Target, a MEDS domain-containing protein from Sphaerotilaceae: MITTHFHICAFFDSREEAGQVLAPFYREAQARNECNLHLVEADRLDEHRTRLGAAGIDVPACERCGQLVLRPWPDSAGGFDVEGLLEAMDRATAERGAASSPFDGLRVMAQMGWAVRPGIDRLDLLEYEARLNRVLDTNQQLAICVYDLAPLDGATMMDLLRTHPLTMIGGVLRENPFFTPPAEMLRELFARRATGRRRGRSAPAALPVPAPGRRAE

Starting design, a 91-residue minibinder with three helices: MEELRKIFEFFREKVMKIIDKFFEIYKKRAEEKKGENVEKLDELFEKVLDVIEEMFEYEEEMIEEGENIPEPMELIMLLLLYILRKVLKRL

In silico complex, binder last:
């Protein structure tokens, strides 16, 4: 498969695992003269710098020359600003891919732990992820969206799979068969907003075997 | 659609039996090893089951709504094994 962009949903058990598994990805970007843009949870910037240093990345030098850019996610006090985040991502990917850039491309790593917290509208997150595919394709850029498994429920995991053509699970990168074309996914998300229906949430049961009457026929 | 539904039901049942068997083995080992952490294992196992059930219910709803879905087994098995590996690290 020949591709000039990737949108990767990465599930990790811990930030330590994520750092170890993703460090080679960052070094490959450096070797290709590409900029690494890391969108980091605001309270973890120093921790992230330390992990990059432990992985052998000269963080001060890379930040000085602009090959590594560490940014906190914007304050979400007003909620998930889908349009603003997409606009910012489009601008960042276009600017760093432009002919005037000293770098030959951009790779984005985004820590998404904040986006799955209580109080954040899941439909806003999913709309963002689905629409991000077009931004990345237009700018021919790569993004890894990193999710911690601990706070995720199964329905959210399935929805995230449907917004990303590639997955990284346990460090293994794979084409994701659940990926849904963004236009189709967005139509479904719009319908969910209009009706308030959620998919995949049912009352818990011990070792579930669906009752015969639970399925529509 | 009925063929696809039967395949998913068979797979779901088989996966749940395997997970239940692994949990029984872990619980027995924890009880033999002074009984410590049995309640924490029960709690963690319930979280794993909740996640898996939600994923299977999600897939059934896609089938019931007439959506075509590809063979999901490899990716679901990787997620289940990764989740179970997380449980195993707790010992």

The site spans a helical stretch of the target around M158, strand residues such as F11 and I169, and a loop rich in arginine and proline. Every structure and binding outcome here is predicted rather than measured. Each candidate mutates the parent, the best binder so far. The first parent is the starting design, which has no reliable binding pose.

## Candidate 1: R12D and E74N

On this prediction, R12D with E74N would weaken binding. The first reverses a charge in helix 1 and the second removes one in helix 3. Neither parent nor candidate docks convincingly, so no contact explains the loss.

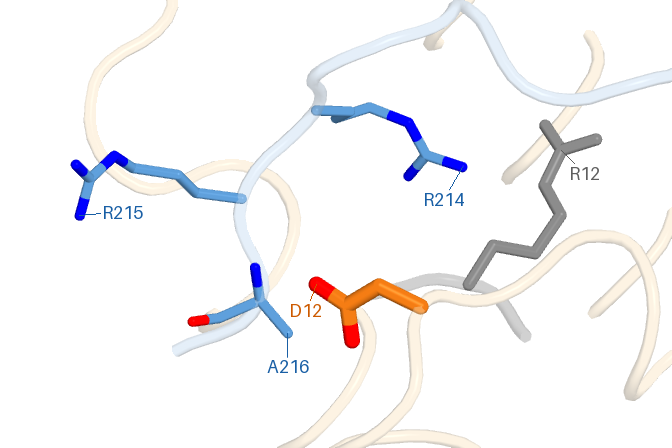
R12D near target R214, R215 and A216, with the old binder overlaid on the new pose (old side chain gray, new orange, target blue). Each close-up shows one of several predicted models, with close polar atoms joined by dashes; some don't hold up in repeat predictions, and the text doesn't count them.

## Candidate 2: Y58H and E74D

The predicted outcome of Y58H with E74D is poorer engagement of the target. Helix 2 receives a smaller ring and helix 3 a shorter acid, but the pose remains uncertain.

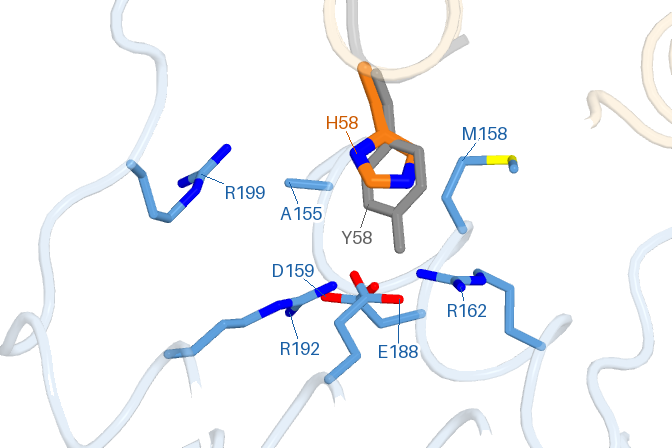
Y58H with target M158, D159, R162 and R192.

## Candidate 3: E65Q and L78F

E65Q with L78F is flagged as a possible affinity loss. Neutralizing an acid in helix 2 and enlarging a hydrophobic residue in helix 3 yields no dependable interface to interpret.

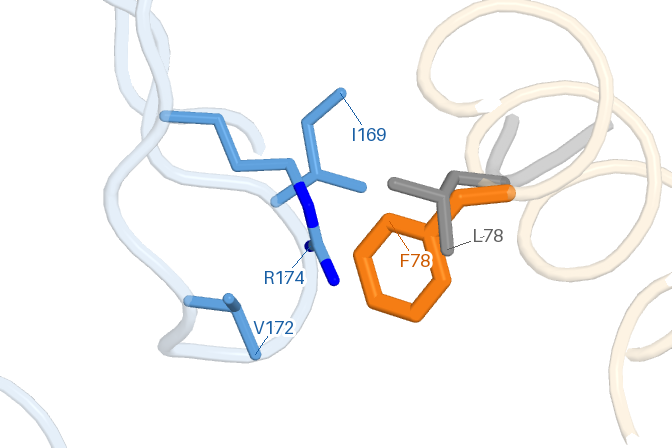
L78F with target I169, V172 and R174.

## Candidate 4: E53D and E60A

Under E53D and E60A, computed affinity moves downward. One helix 2 acid is shortened and another removed, again without a settled pose.

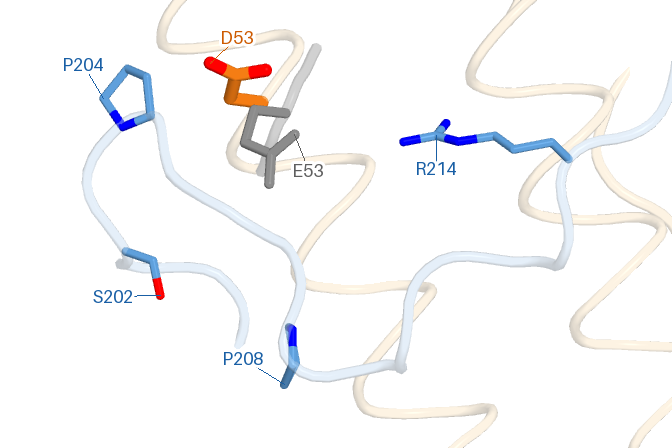
E53D with target S202, P204, P208 and R214.

## Candidate 5: V51I and Y82V

V51I with Y82V renders the binder less potent in the model. Helix 2 gains a little bulk and helix 3 loses an aromatic ring. Docking stays unresolved, and the starting design remains the parent.

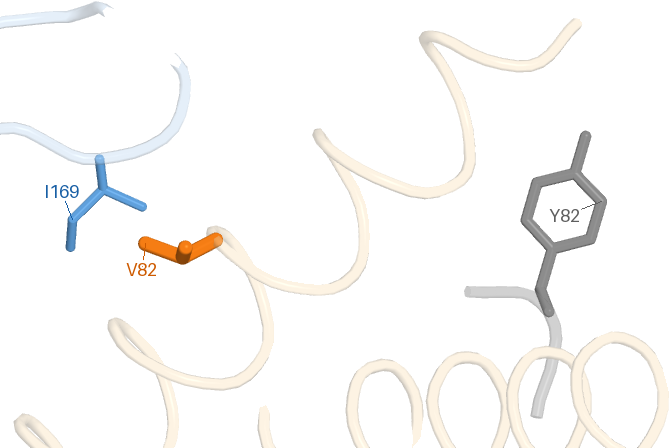
Y82V near target I169, with the old binder overlaid on the new pose.

## Candidate 6: M55I and L78E

On this prediction, M55I with L78E would make binding far stronger. A well-defined pose appears. In helix 2, I55 rests against target G154 and M158, where a compact, branched side chain may fit better than flexible methionine. In helix 3, E78 lies along target R174 and forms a salt bridge that neither leucine nor phenylalanine could make. Their separate contributions are unknown, and both pass into the new parent.

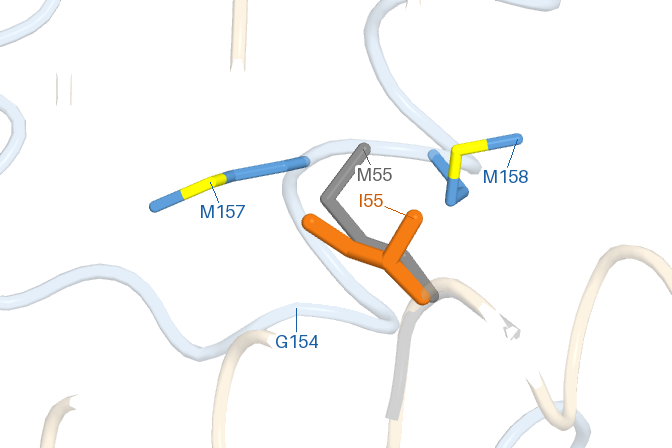
M55I with target G154, M157 and M158.

## Candidate 7: E54L and I69W

The predicted outcome of E54L with I69W is a large loss. In the parent, helix 2 residue E54 touches target G154 and hydrogen-bonds to its backbone, despite the nearby like charge of target D153. Loop residue I69 leans on target F178. Leucine gives up side-chain hydrogen bonding and tryptophan may crowd the loop; either could explain why the defined pose disappears.

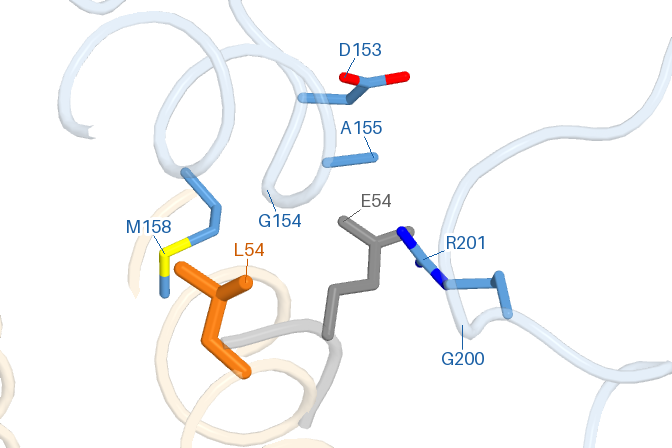
E54L with target D153, G154, A155 and M158.

## Candidate 8: E78Q and K86Q

E78Q with K86Q signals a possible drop in affinity. Both remove helix 3 charges. Q78 holds target R174 by a hydrogen bond in place of a salt bridge. Q86 still touches target D13 but loses lysine's bridge to D148 and contact with A150. Binder L75 also leaves target I169, and binder K89 no longer pairs with D13. The pose survives, so these charges seem to reinforce it.

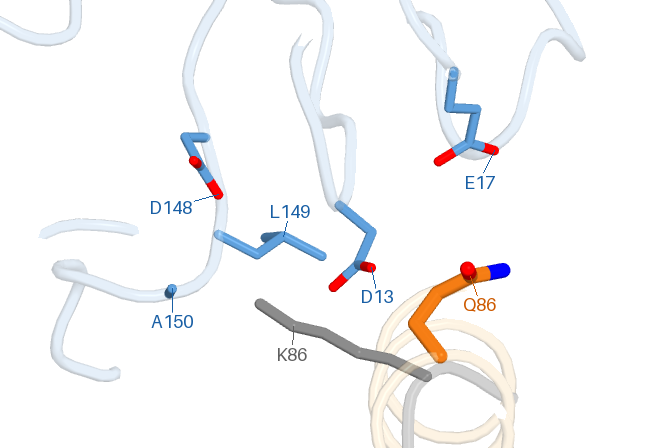
K86Q with target D13, E17, D148 and A150.

## Candidate 9: E57P and M62I

Under E57P and M62I, modelled affinity falls steeply. In the parent's helix 2, E57 meets target G200 and hydrogen-bonds to the S202 backbone, while M62 only grazes target R199. The candidate has no reliable pose. Proline is the likelier cause, since it removes the acid and tends to break helices.

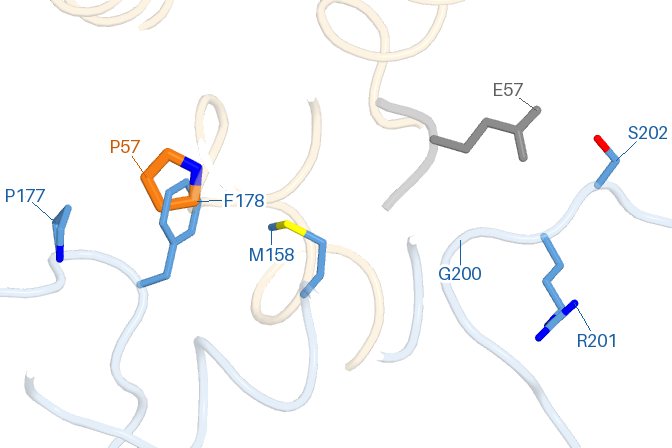
E57P overlaid on the parent's pose, with target G200, R201 and S202.

## Candidate 10: Y58F and E59D

Y58F with E59D is predicted to render the binder much less potent. Y58 lies among target A155, M158, D159, R162, R199 and G200, hydrogen-bonding to D159, R162 and R192. Its neighbor E59 merely brushes target M158 and F178. Phenylalanine keeps the ring without the hydroxyl, so the vanished pose plausibly reflects a broken polar network, though E59D may contribute.

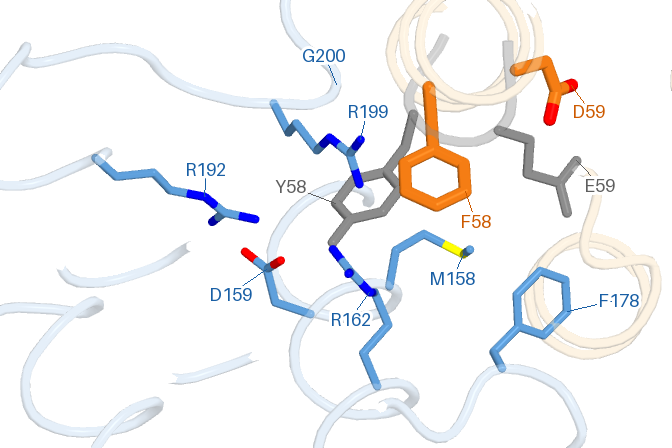
Y58F and E59D overlaid on the parent's pose, with target D159, R162, F178 and R192.

## Candidate 11: E54Q and I55Y

On this prediction, E54Q with I55Y would make binding far weaker. Both parent residues sit against target G154, and the candidate no longer docks clearly. Glutamine can still hydrogen-bond, which casts more suspicion on tyrosine, probably too large for isoleucine's place beside target M158.

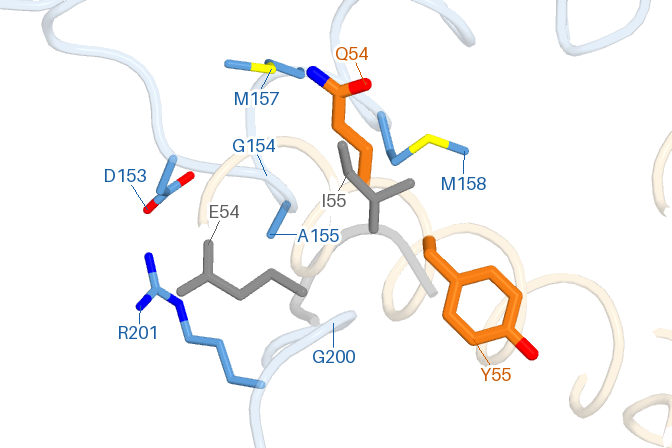
E54Q and I55Y overlaid on the parent's pose, with target D153, G154 and M158.

## Candidate 12: E57D and Y58H

The computed outcome of E57D with Y58H is a severe loss of engagement. No dependable pose remains. Aspartate may fall short of the target S202 backbone, and histidine, though polar, lacks tyrosine's reach toward target D159 and R162.

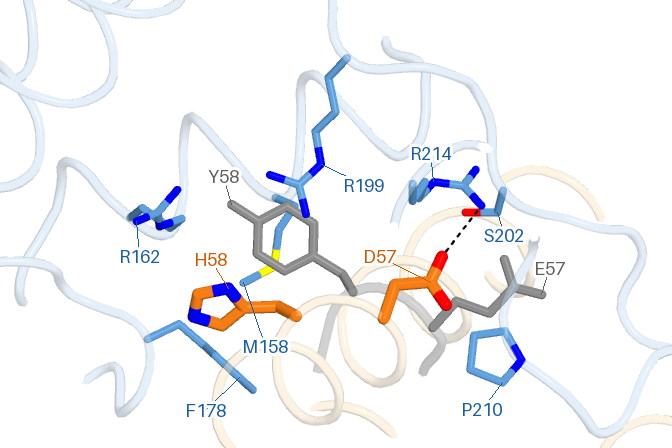
Y58H and E57D with target M158, R162, R199 and S202.

## Candidate 13: E61D and E71D

E61D with E71D is flagged as a possible large affinity gain. In helix 2, D61 keeps the contact with target R199 and the hydrogen bond to the G200 backbone, but loses the R199 salt bridge. Loop position 71 has no lasting target contact before or after, and binder K89 releases target D13. The contacts do not explain the gain. This candidate becomes the parent.

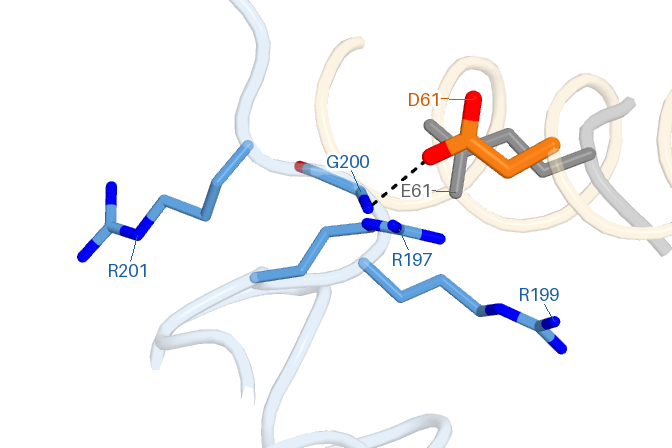
E61D with target R197, R199 and G200.

## Candidate 14: D20E and Y82W

Under D20E and Y82W, predicted affinity drops sharply. Position 20, in helix 1, stays clear of the target. Like Y82, W82 covers target F12, L149, I169 and G170 and hydrogen-bonds to E17. It adds packing against target D13 and E17 but loses the bond to the D13 backbone. Binder E67 and L75 also part from target R162 and T167, respectively, suggesting that the larger ring unsettles the fit.

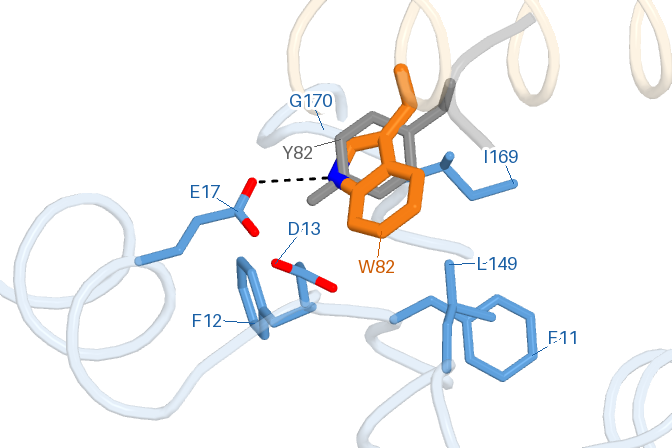
Y82W with target F12, D13, E17, L149 and I169.

## Candidate 15: F23L and I83M

F23L with I83M renders the binder more potent in the model. In helix 1, L23 touches target P210, whereas phenylalanine met A211 and P212. In helix 3, M83 keeps isoleucine's contact with target M157 and also reaches L149, perhaps filling this hydrophobic patch better. Binder Y58 loses contact with target G200. Both mutations are carried forward, with neither tested alone.

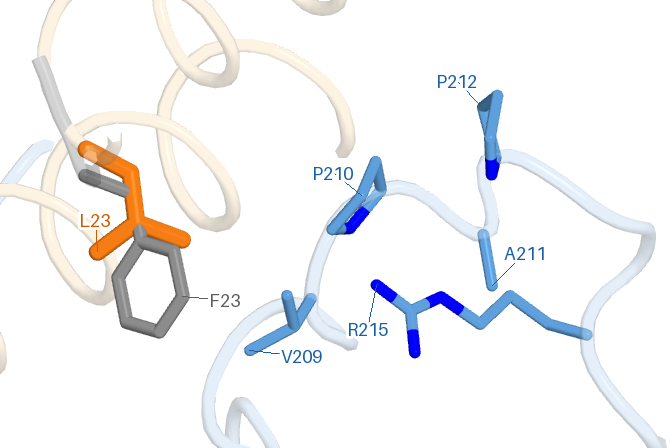
F23L with target P210, A211 and P212.

## Candidate 16: E65D and P72K

On this prediction, E65D with P72K would weaken binding greatly. The shorter acid in helix 2 loses its salt bridges to target R197 and R199. In the loop, K72 presses against target P177 and F178, where proline only skimmed F178. The binder shifts, gaining contacts with target L152, A155 and P177, while its E53 leaves target L207 and its E54 loses the G154 backbone bond. The new contacts apparently cannot compensate.

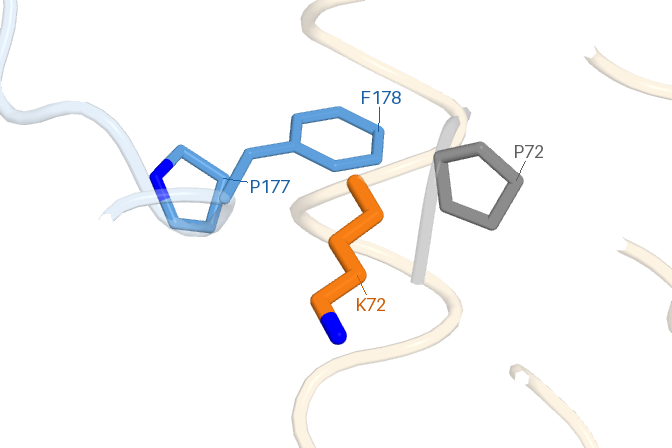
P72K with target P177 and F178.

## Candidate 17: E57D and P72K

The expected outcome of E57D with P72K is a large loss. Position 57 only trades faint contact with target G200 and S202 for faint contact with R199. K72 again meets target P177 and F178, and the pose again shifts. Binder E74 gains a bridge to target R174, but binder I55 leaves G154 and Y58 loses packing against A155 and D159. The repeated shift suggests that proline holds the loop in a useful shape.

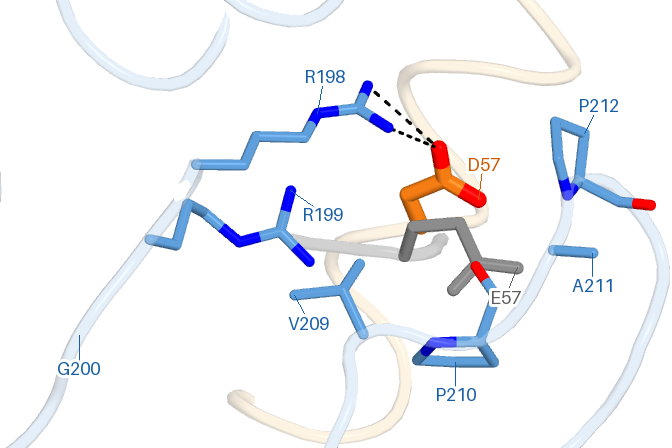
E57D with target R199, G200 and P210.

## What the target wants

The best design is candidate 15, predicted to bind far better than the start through a well-defined interface. It carries F23L, M55I, E61D, E71D, L78E and I83M: MEELRKIFEFFREKVMKIIDKFLEIYKKRAEEKKGENVEKLDELFEKVLDVIEEIFEYEEDMIEEGENIPDPMELIMELLLYMLRKVLKRL

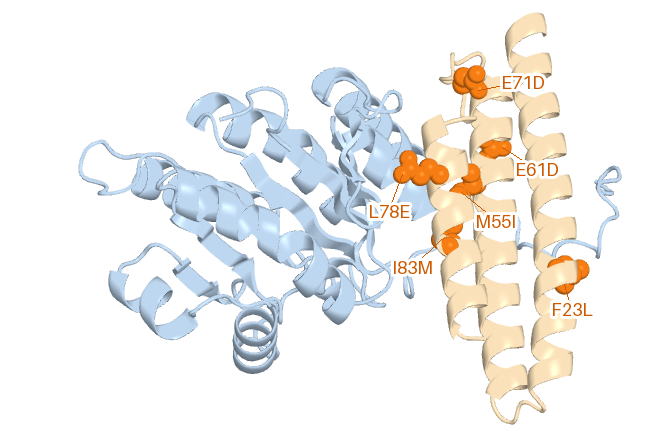
The final complex, with the target pale blue, the binder pale orange and side chains changed from the start as orange spheres.

The predictions favor a hydrophobic center supplied by helices 2 and 3. Binder I55 and I76 meet target M158, L75 meets L161 and F178, and L79 and M83 meet L149. Two binder tyrosines combine packing with hydrogen bonds: Y58 to target D159 and R162, and Y82 to target E17 and the D13 backbone.

Around them, the models favor complementary charges. Binder E65, E67 and E78 pair with target R197 and R199, R162 and R199, and R174, respectively, while binder K86 and R90 pair with target E17 and D13. Binder E54 and D61 hold the target backbone at G154 and G200.

Since mutations came in pairs, the cautions are inferences. The predictions argue against replacing either tyrosine or E54, placing a large ring at 55 or 69, shortening E65, neutralizing E78 and K86, putting proline at 57, or exchanging P72 for lysine.